# Tuning a nanobody against a Rhodobacterales phasin

The surface this nanobody covered was helical, with methionines and alanines set among glutamines and charged residues. It belongs to a phasin protein from Rhodobacterales, and the sequence used may be just one domain of it.

Target sequence: MAEKTDFMAQAKAQMDAWNAEMRKMQAKMMEAGAQQQEQMQKQMASLQEQRDHMQKHMEELGRANMTAVKEIQSTMQDAWTEMEKSMEAARKKFMGG

Starting nanobody: QVQLVESGGGLVQPGGSLRLSCAASGFTFSSSDMTWVRQAPGKGPEWIAVIYSDGVIYRTDSTKGRFTISRDNAKNTLYLQMTSLKPEDTALYYCAKIPGNTLIPEYRGPGTQVTVSS

The predicted pose of the binder on its target:
């Protein structure tokens, strides 16, 4: 009933927060010199790829029957853990922190 | 089907001004984030400014506030107002669409040449 809908809402909120962090990184890139811009663009491309994979999983979850839901949710939780590690590494490297 | 066509470039003297336009079609312009990028001969691309669909703007410090990005959603057009032009601003200027939910430009126009020379 609400379990898949609640998980989808939480996943969307996490993606919105991710996209906000990416926007901050883009702003920081505008202040950077050419060499750092190139490094930041490569990192942003990697983060965007991870985000795209999560978006695909969210779309698959939206179409999933009951048999597939738990496997997709488990995959999404694992991917989110790796995405959070990647974002924290990028933040430390480029945002001074 | 996404199309972006830049115009407004040309030869201009140092200190001059130009307004670049980017006509967009084939997508919902008002909900898209848009950017201007320039590329001088022998150099990599340099992001100049981004304007998000909600109107938030970021722009590079390297132009020291001389360039202003704007948009007109009713005309599906992106603008770059350039003032106090310098020879260092000589480059191919192109606009690009940033796809929804991404920060990496995927679609760009062919560009318009800006040449600043005495």
């Amino acid at each position: 009933m609400a379990e898949k809908t609640d998980f989808m809402a939480q996943a969307k909120a996490q993606m919105d927060a991710w996209n906000a962090e990416m926007r901050k990184m883009q702003a920081k890139m505008m202040e950077a010199g050419a060499q750092q811009q190139e490094q930041m663009q490569k990192q942003m491309a990697s983060l965007q790829e991870q985000r795209d994979h999560m978006q695909k999983h969210m779309e698959e979850l939206g179409r999933a029957n009951m048999t597939a839901v738990k496997e997709i949710q488990s995959t999404m939780q694992d991917a989110w853990t790796e995405m959070e590690k990647s974002m924290e590494a990028a933040r430390k490297k480029f945002m001074g922190g | 089907q996404v199309q972006l066509v830049e115009s407004g470039g040309g030869l201009v003297q140092p200190g001059g001004s130009l307004r670049l336009s980017c006509a967009a079609s084939g997508f919902t312009f008002s909900s898209s984030d848009m950017t201007w990028v320039r590329q001088a001969p022998g150099k990599g691309p340099e992001w100049i400014a981004v304007i998000y669909s909600d109107g938030v703007i970021y722009r590079t410090d390297s132009t020291k506030g001389r360039f202003t990005i704007s948009r007109d959603n009713a005309k599906n057009t992106l603008y770059l107002q350039m003032t106090s032009l310098k020879p260092e601003d000589t480059a191919l200027y192109y606009c690009a669409k940033i796809p929804g939910n991404t920060l990496i430009p995927e679609y760009r126009g062919p560009g318009t040449q800006v040449t600043v020379s005495s």

Residues are numbered sequentially along each chain, without an antibody numbering scheme. Every structure and outcome here came from computer prediction, and none was measured at the bench. Each step made one substitution in the running best, initially the starting nanobody, and was judged against it.

## Step 1: Y52W

Y52W, in CDR2, ranked worse and was dropped. The tyrosine had rested against target R23 and hydrogen-bonded to Q26. Tryptophan is bulkier and lacks the hydroxyl, which may matter, but the variant could not be placed reliably on the target.

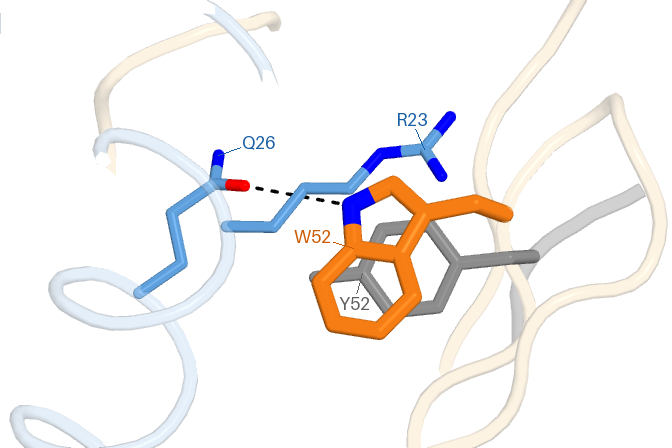
Y52W beside target R23 and Q26, with the old side chain in gray, the new one in orange and target residues in blue. Throughout, dashed lines are the polar contacts of just the one model drawn; the text follows the consensus of the predictions, so the two can differ.

## Step 2: I98P

The modelled interaction got weaker with I98P in CDR3, so isoleucine stayed. It had only grazed target Q26, leaving little direct contact to lose. Proline may have constrained the loop unfavorably, though there was no dependable pose to check.

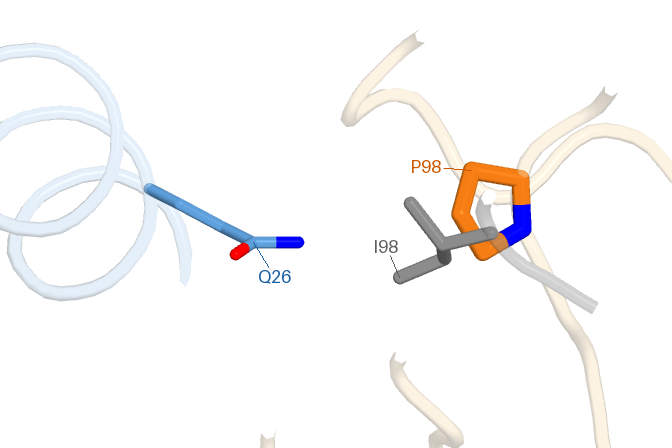
I98P beside target Q26.

## Step 3: Y52S

Y52S was expected to reduce affinity and was discarded. Its binding geometry was uncertain, but serine is probably too short to match tyrosine's contacts with target R23 and Q26. With both a larger and a smaller residue ranking worse, tyrosine's particular shape seemed to matter.

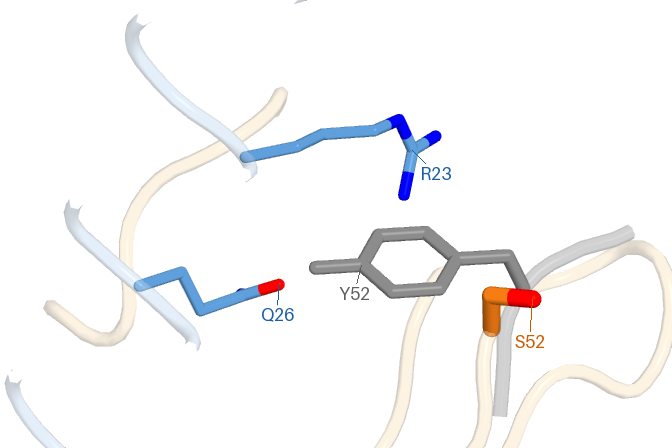
Y52S with target R23 and Q26.

## Step 4: N101Y

N101Y, in CDR3, ranked better and became the running best. Asparagine had offered only a backbone hydrogen bond to target Q48. Tyrosine kept that bond, added another from its backbone to Q26, and packed against N19, M22 and R23. A broad ring plausibly suits the methionine and the long arginine side chain there.

The whole pose also shifted. Binder Y52 gained packing on target Q26, and binder T60 traded its hydrogen bond to the target's M30 backbone for packing on M30 and E31. Binder W47 lost contact with target Q26 and M29. The gain may therefore reflect the rearrangement as well as the ring.

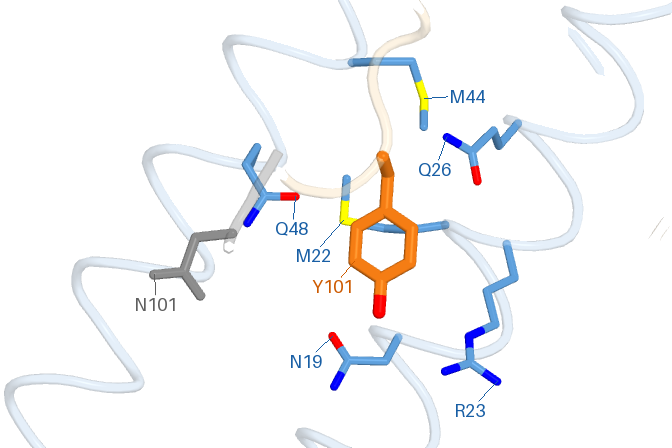
N101Y with target N19, M22, R23, Q26 and Q48, the old binder overlaid on the new pose.

## Step 5: T102R

T102R, next along CDR3, ranked worse and was not kept. Threonine had sat against target M44 and A45, its backbone hydrogen-bonded to Q26. A long, charged arginine may fit poorly on that nonpolar patch, although its placement was unreliable.

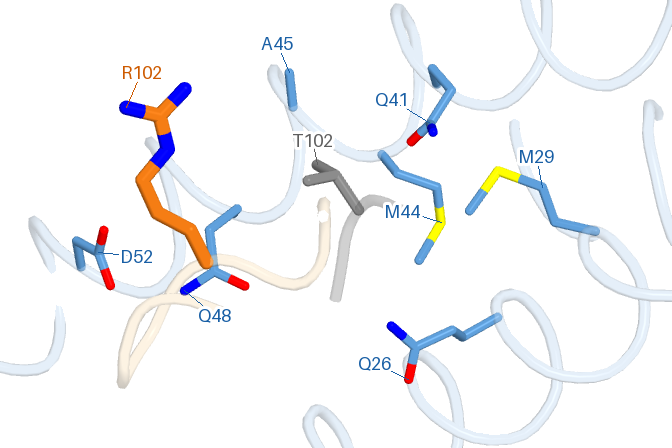
T102R overlaid on the earlier pose, near target Q26, M44, A45 and Q48.

## Step 6: D54E

D54E weakened the modelled interaction, and CDR2 kept its aspartate. That residue had formed a salt bridge with target R23. Glutamate carries the same charge on a longer arm, yet gave no trustworthy pose, suggesting that charge alone was not enough.

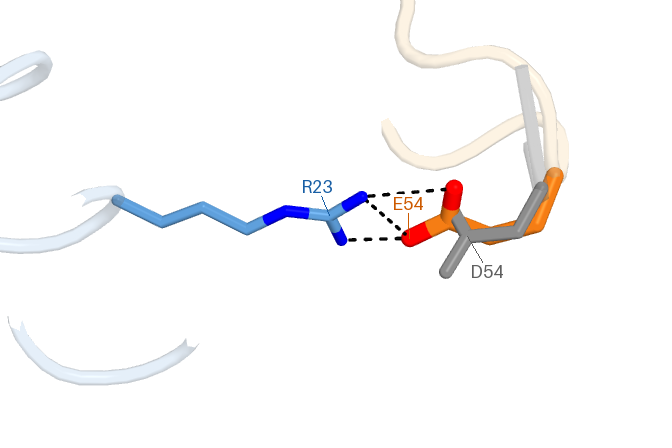
D54E beside target R23.

## Step 7: I104Q

I104Q, in CDR3, ranked about the same, leaving the running best unchanged. Isoleucine had packed against target Q41, which glutamine only brushed. That contact apparently contributed little.

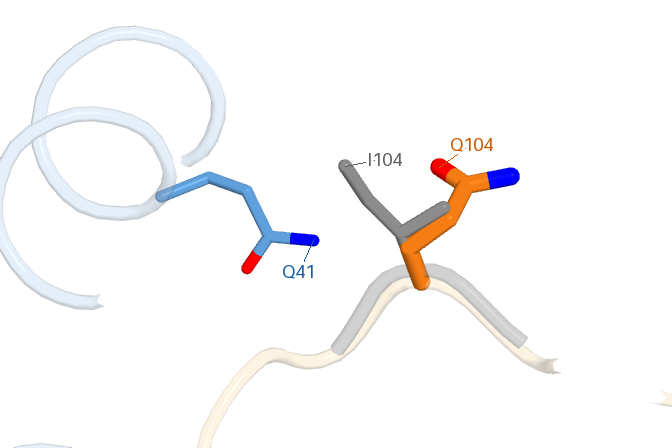
I104Q beside target Q41.

## Step 8: Y101L

Y101L was expected to reduce affinity, so tyrosine remained. Its ring had covered target N19, M22 and R23, whereas the leucine variant had no clear binding arrangement. Since tyrosine outranked both asparagine and leucine, its broad shape may matter more than hydrophobicity alone.

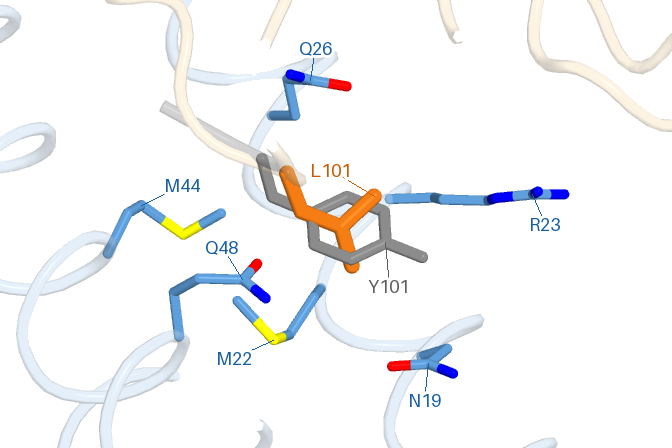
Y101L with target N19, M22, R23, Q26 and Q48.

## Step 9: Y58F

Y58F, in CDR2, left the ranking essentially unchanged and was not adopted. Phenylalanine kept the packing on target A27 and added M30, while binder D61 lost a backbone hydrogen bond to target E31. The hydroxyl seemed dispensable in this design.

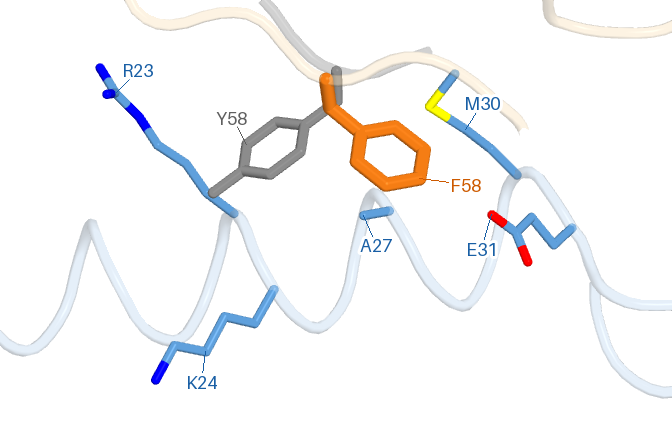
Y58F near target A27, M30 and E31.

## Step 10: D54W

D54W ranked far worse and was discarded. It replaced the salt-bridge partner of target R23 with a large neutral ring, and the complex could not be modelled with confidence. Together with D54E, this suggested a preference for a short acidic side chain.

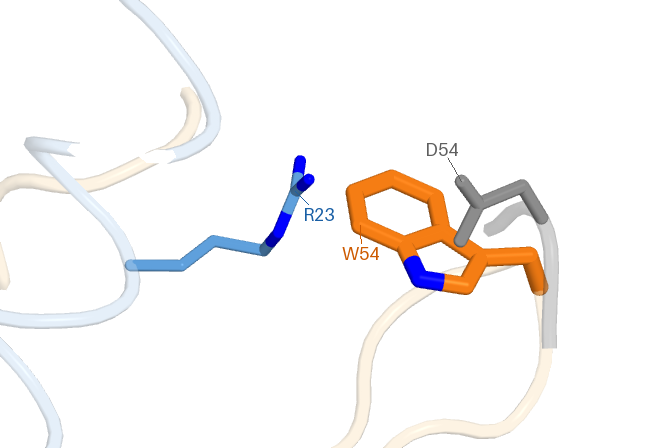
D54W beside target R23.

## Step 11: Y58E

With Y58E the modelled interaction held steady, and tyrosine was retained. Glutamate touched target A27 just as tyrosine had, so this modest contact did not appear to require a ring.

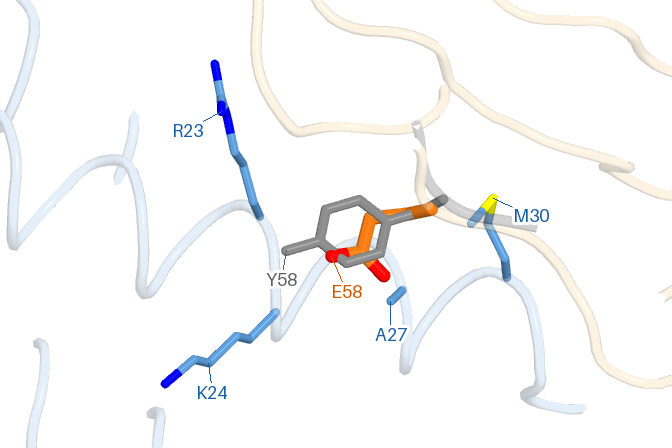
Y58E near target R23, K24, A27 and M30.

## Step 12: T102S

T102S ranked about level with the running best and was not carried forward. Serine preserved the backbone hydrogen bond to target Q26 but gave up packing on M44 and A45. Threonine's extra methyl group seemed to add little here.

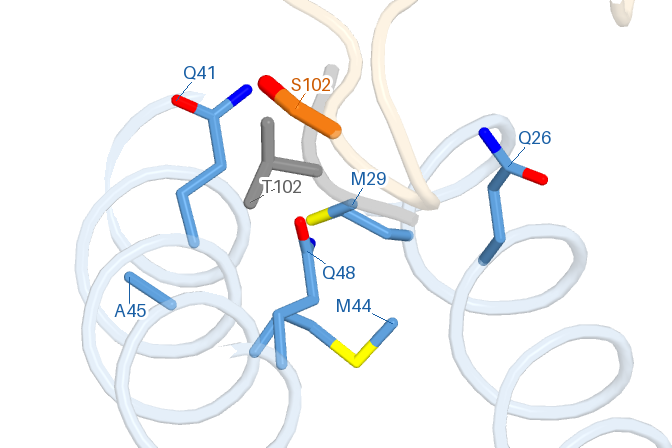
T102S with target Q26, M44, A45 and Q48.

## Step 13: P99Y

P99Y, in CDR3, ranked far better and became the running best. Proline had made no consistent target contact, while tyrosine lay against target Q48 and hydrogen-bonded to D52. Binder Y58 and D61 also gained packing on target E31, and binder T102 on target Q48, although binder L103 lost target M30. The added contact surface probably helped, and removing proline's backbone constraint may have too.

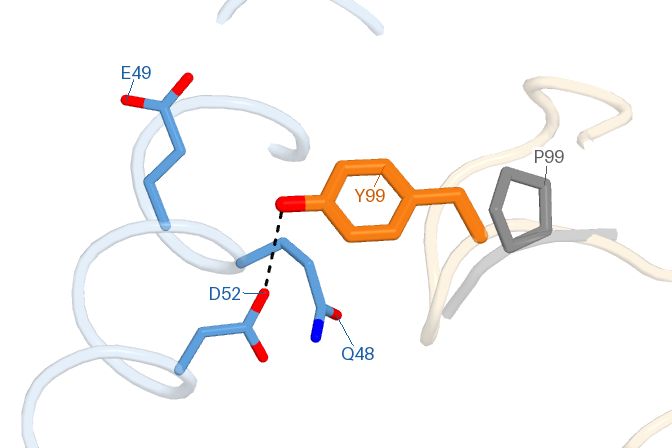
P99Y with target Q48, E49 and D52.

## Step 14: Y58L

The modelled interaction became much weaker with Y58L, which was dropped. By now tyrosine packed on target A27, M30 and E31 and hydrogen-bonded to E31. Leucine touched Q26, A27 and M30 but missed E31. In the binder framework, T60 lost its packing on target M30 and E31, and D61 its backbone bond to target E31.

Phenylalanine and glutamate had been tolerated before P99Y, when this position made fewer contacts. It may have grown more important since, or leucine's branched shape may simply fit badly.

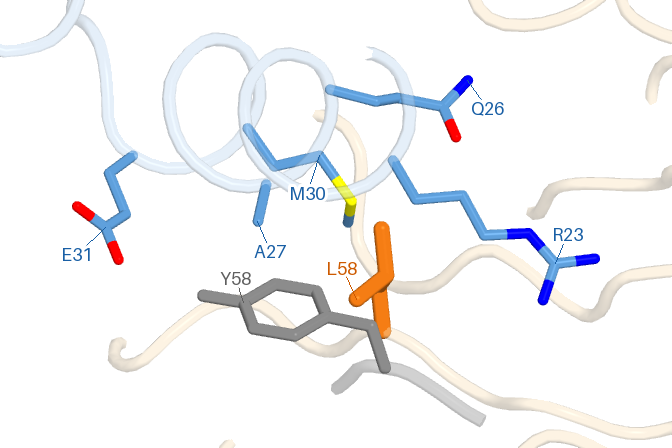
Y58L with target Q26, A27, M30 and E31.

## Step 15: T102Y

T102Y was expected to reduce affinity sharply, so threonine stayed. Tyrosine kept the backbone bond to target Q26 and the packing on M44 and Q48, and added A45. Binder L103 regained target M30, while binder D61 lost packing on target E31. These contacts do not explain so large a drop.

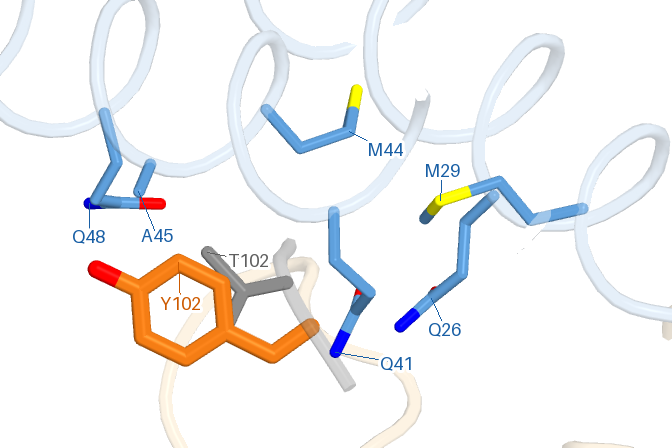
T102Y with target Q26, M44, A45 and Q48.

## Step 16: Y99F

Y99F made no appreciable difference to the ranking, and the running best stood. Phenylalanine still packed on target Q48 but lost the hydrogen bond to D52, with some packing changes along binder residues 102 to 104. The benefit of P99Y therefore seemed not to depend on the hydroxyl.

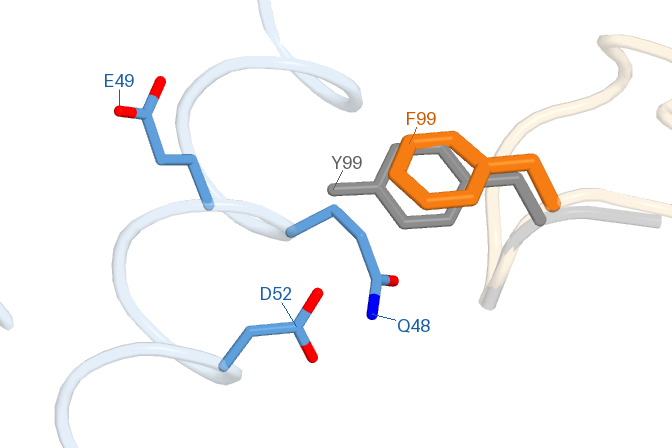
Y99F with target Q48, E49 and D52.

## Step 17: T102N

T102N ranked far worse and was set aside. Asparagine held the backbone bond to target Q26 but lost packing on M44 and Q48. Binder W47 also lost packing on target Q37, as did binder Y58 and D61 on target E31. Serine had shed local packing harmlessly in an earlier design, so the wider loosening may be the better explanation.

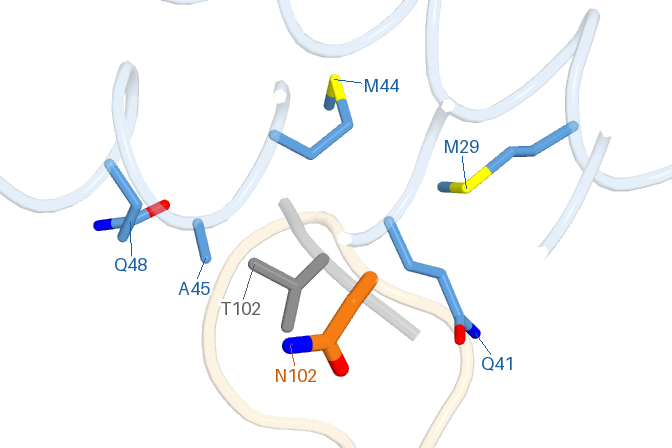
T102N near target M44, A45 and Q48.

## Step 18: D33I

D33I, in CDR1, was expected to enhance affinity and was kept. Neither residue made steady contact with the target, but binder Y101 gained packing on target R51, and binder T102 on target A45. The effect was presumably indirect: replacing a charge with a nonpolar side chain may have changed how CDR3 settled.

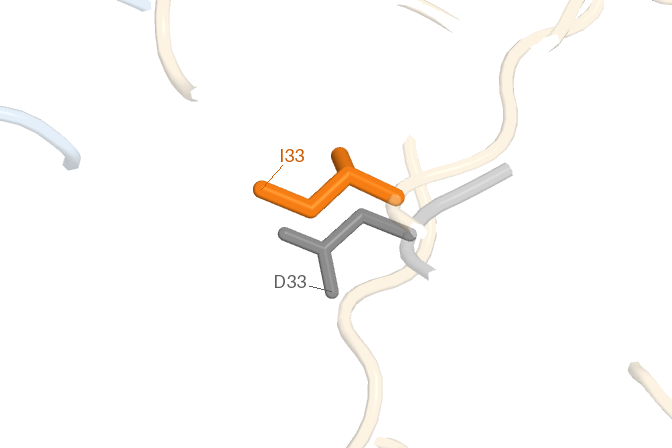
D33I, with no target residue close enough to be drawn.

## The final design and what the target favors

The best design overall carried D33I/P99Y/N101Y. It ranked far better than the start, and its interface was predicted with confidence.

Final nanobody: QVQLVESGGGLVQPGGSLRLSCAASGFTFSSSIMTWVRQAPGKGPEWIAVIYSDGVIYRTDSTKGRFTISRDNAKNTLYLQMTSLKPEDTALYYCAKIYGYTLIPEYRGPGTQVTVSS

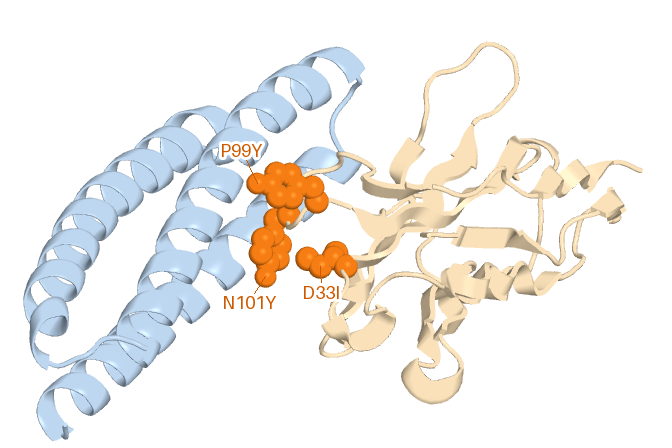
The final complex, with the target in pale blue, the binder in pale orange and side chains that differ from the start as orange spheres.

The predictions favored two aromatic residues in the binder's CDR3: tyrosine at 101, spread across target N19, M22, R23 and R51, and tyrosine or phenylalanine at 99, against target Q48. Binder position 102 suited a small hydroxyl-bearing residue, threonine or, in the design where it was tried, serine. Away from direct contact, isoleucine was preferred to aspartate at binder position 33.

In CDR2, they favored Y52 against target R23 and Q26, and the short, acidic D54 paired with target R23. Binder Y58, together with framework residues W47, T60 and D61, covered the patch around target M30 and E31.

The binder substitutions to avoid, by these predictions, were tryptophan or serine at 52, glutamate or tryptophan at 54, proline at 98, leucine at 58 or 101, and arginine, tyrosine or asparagine at 102. Position 104 looked more forgiving, accepting glutamine with little change.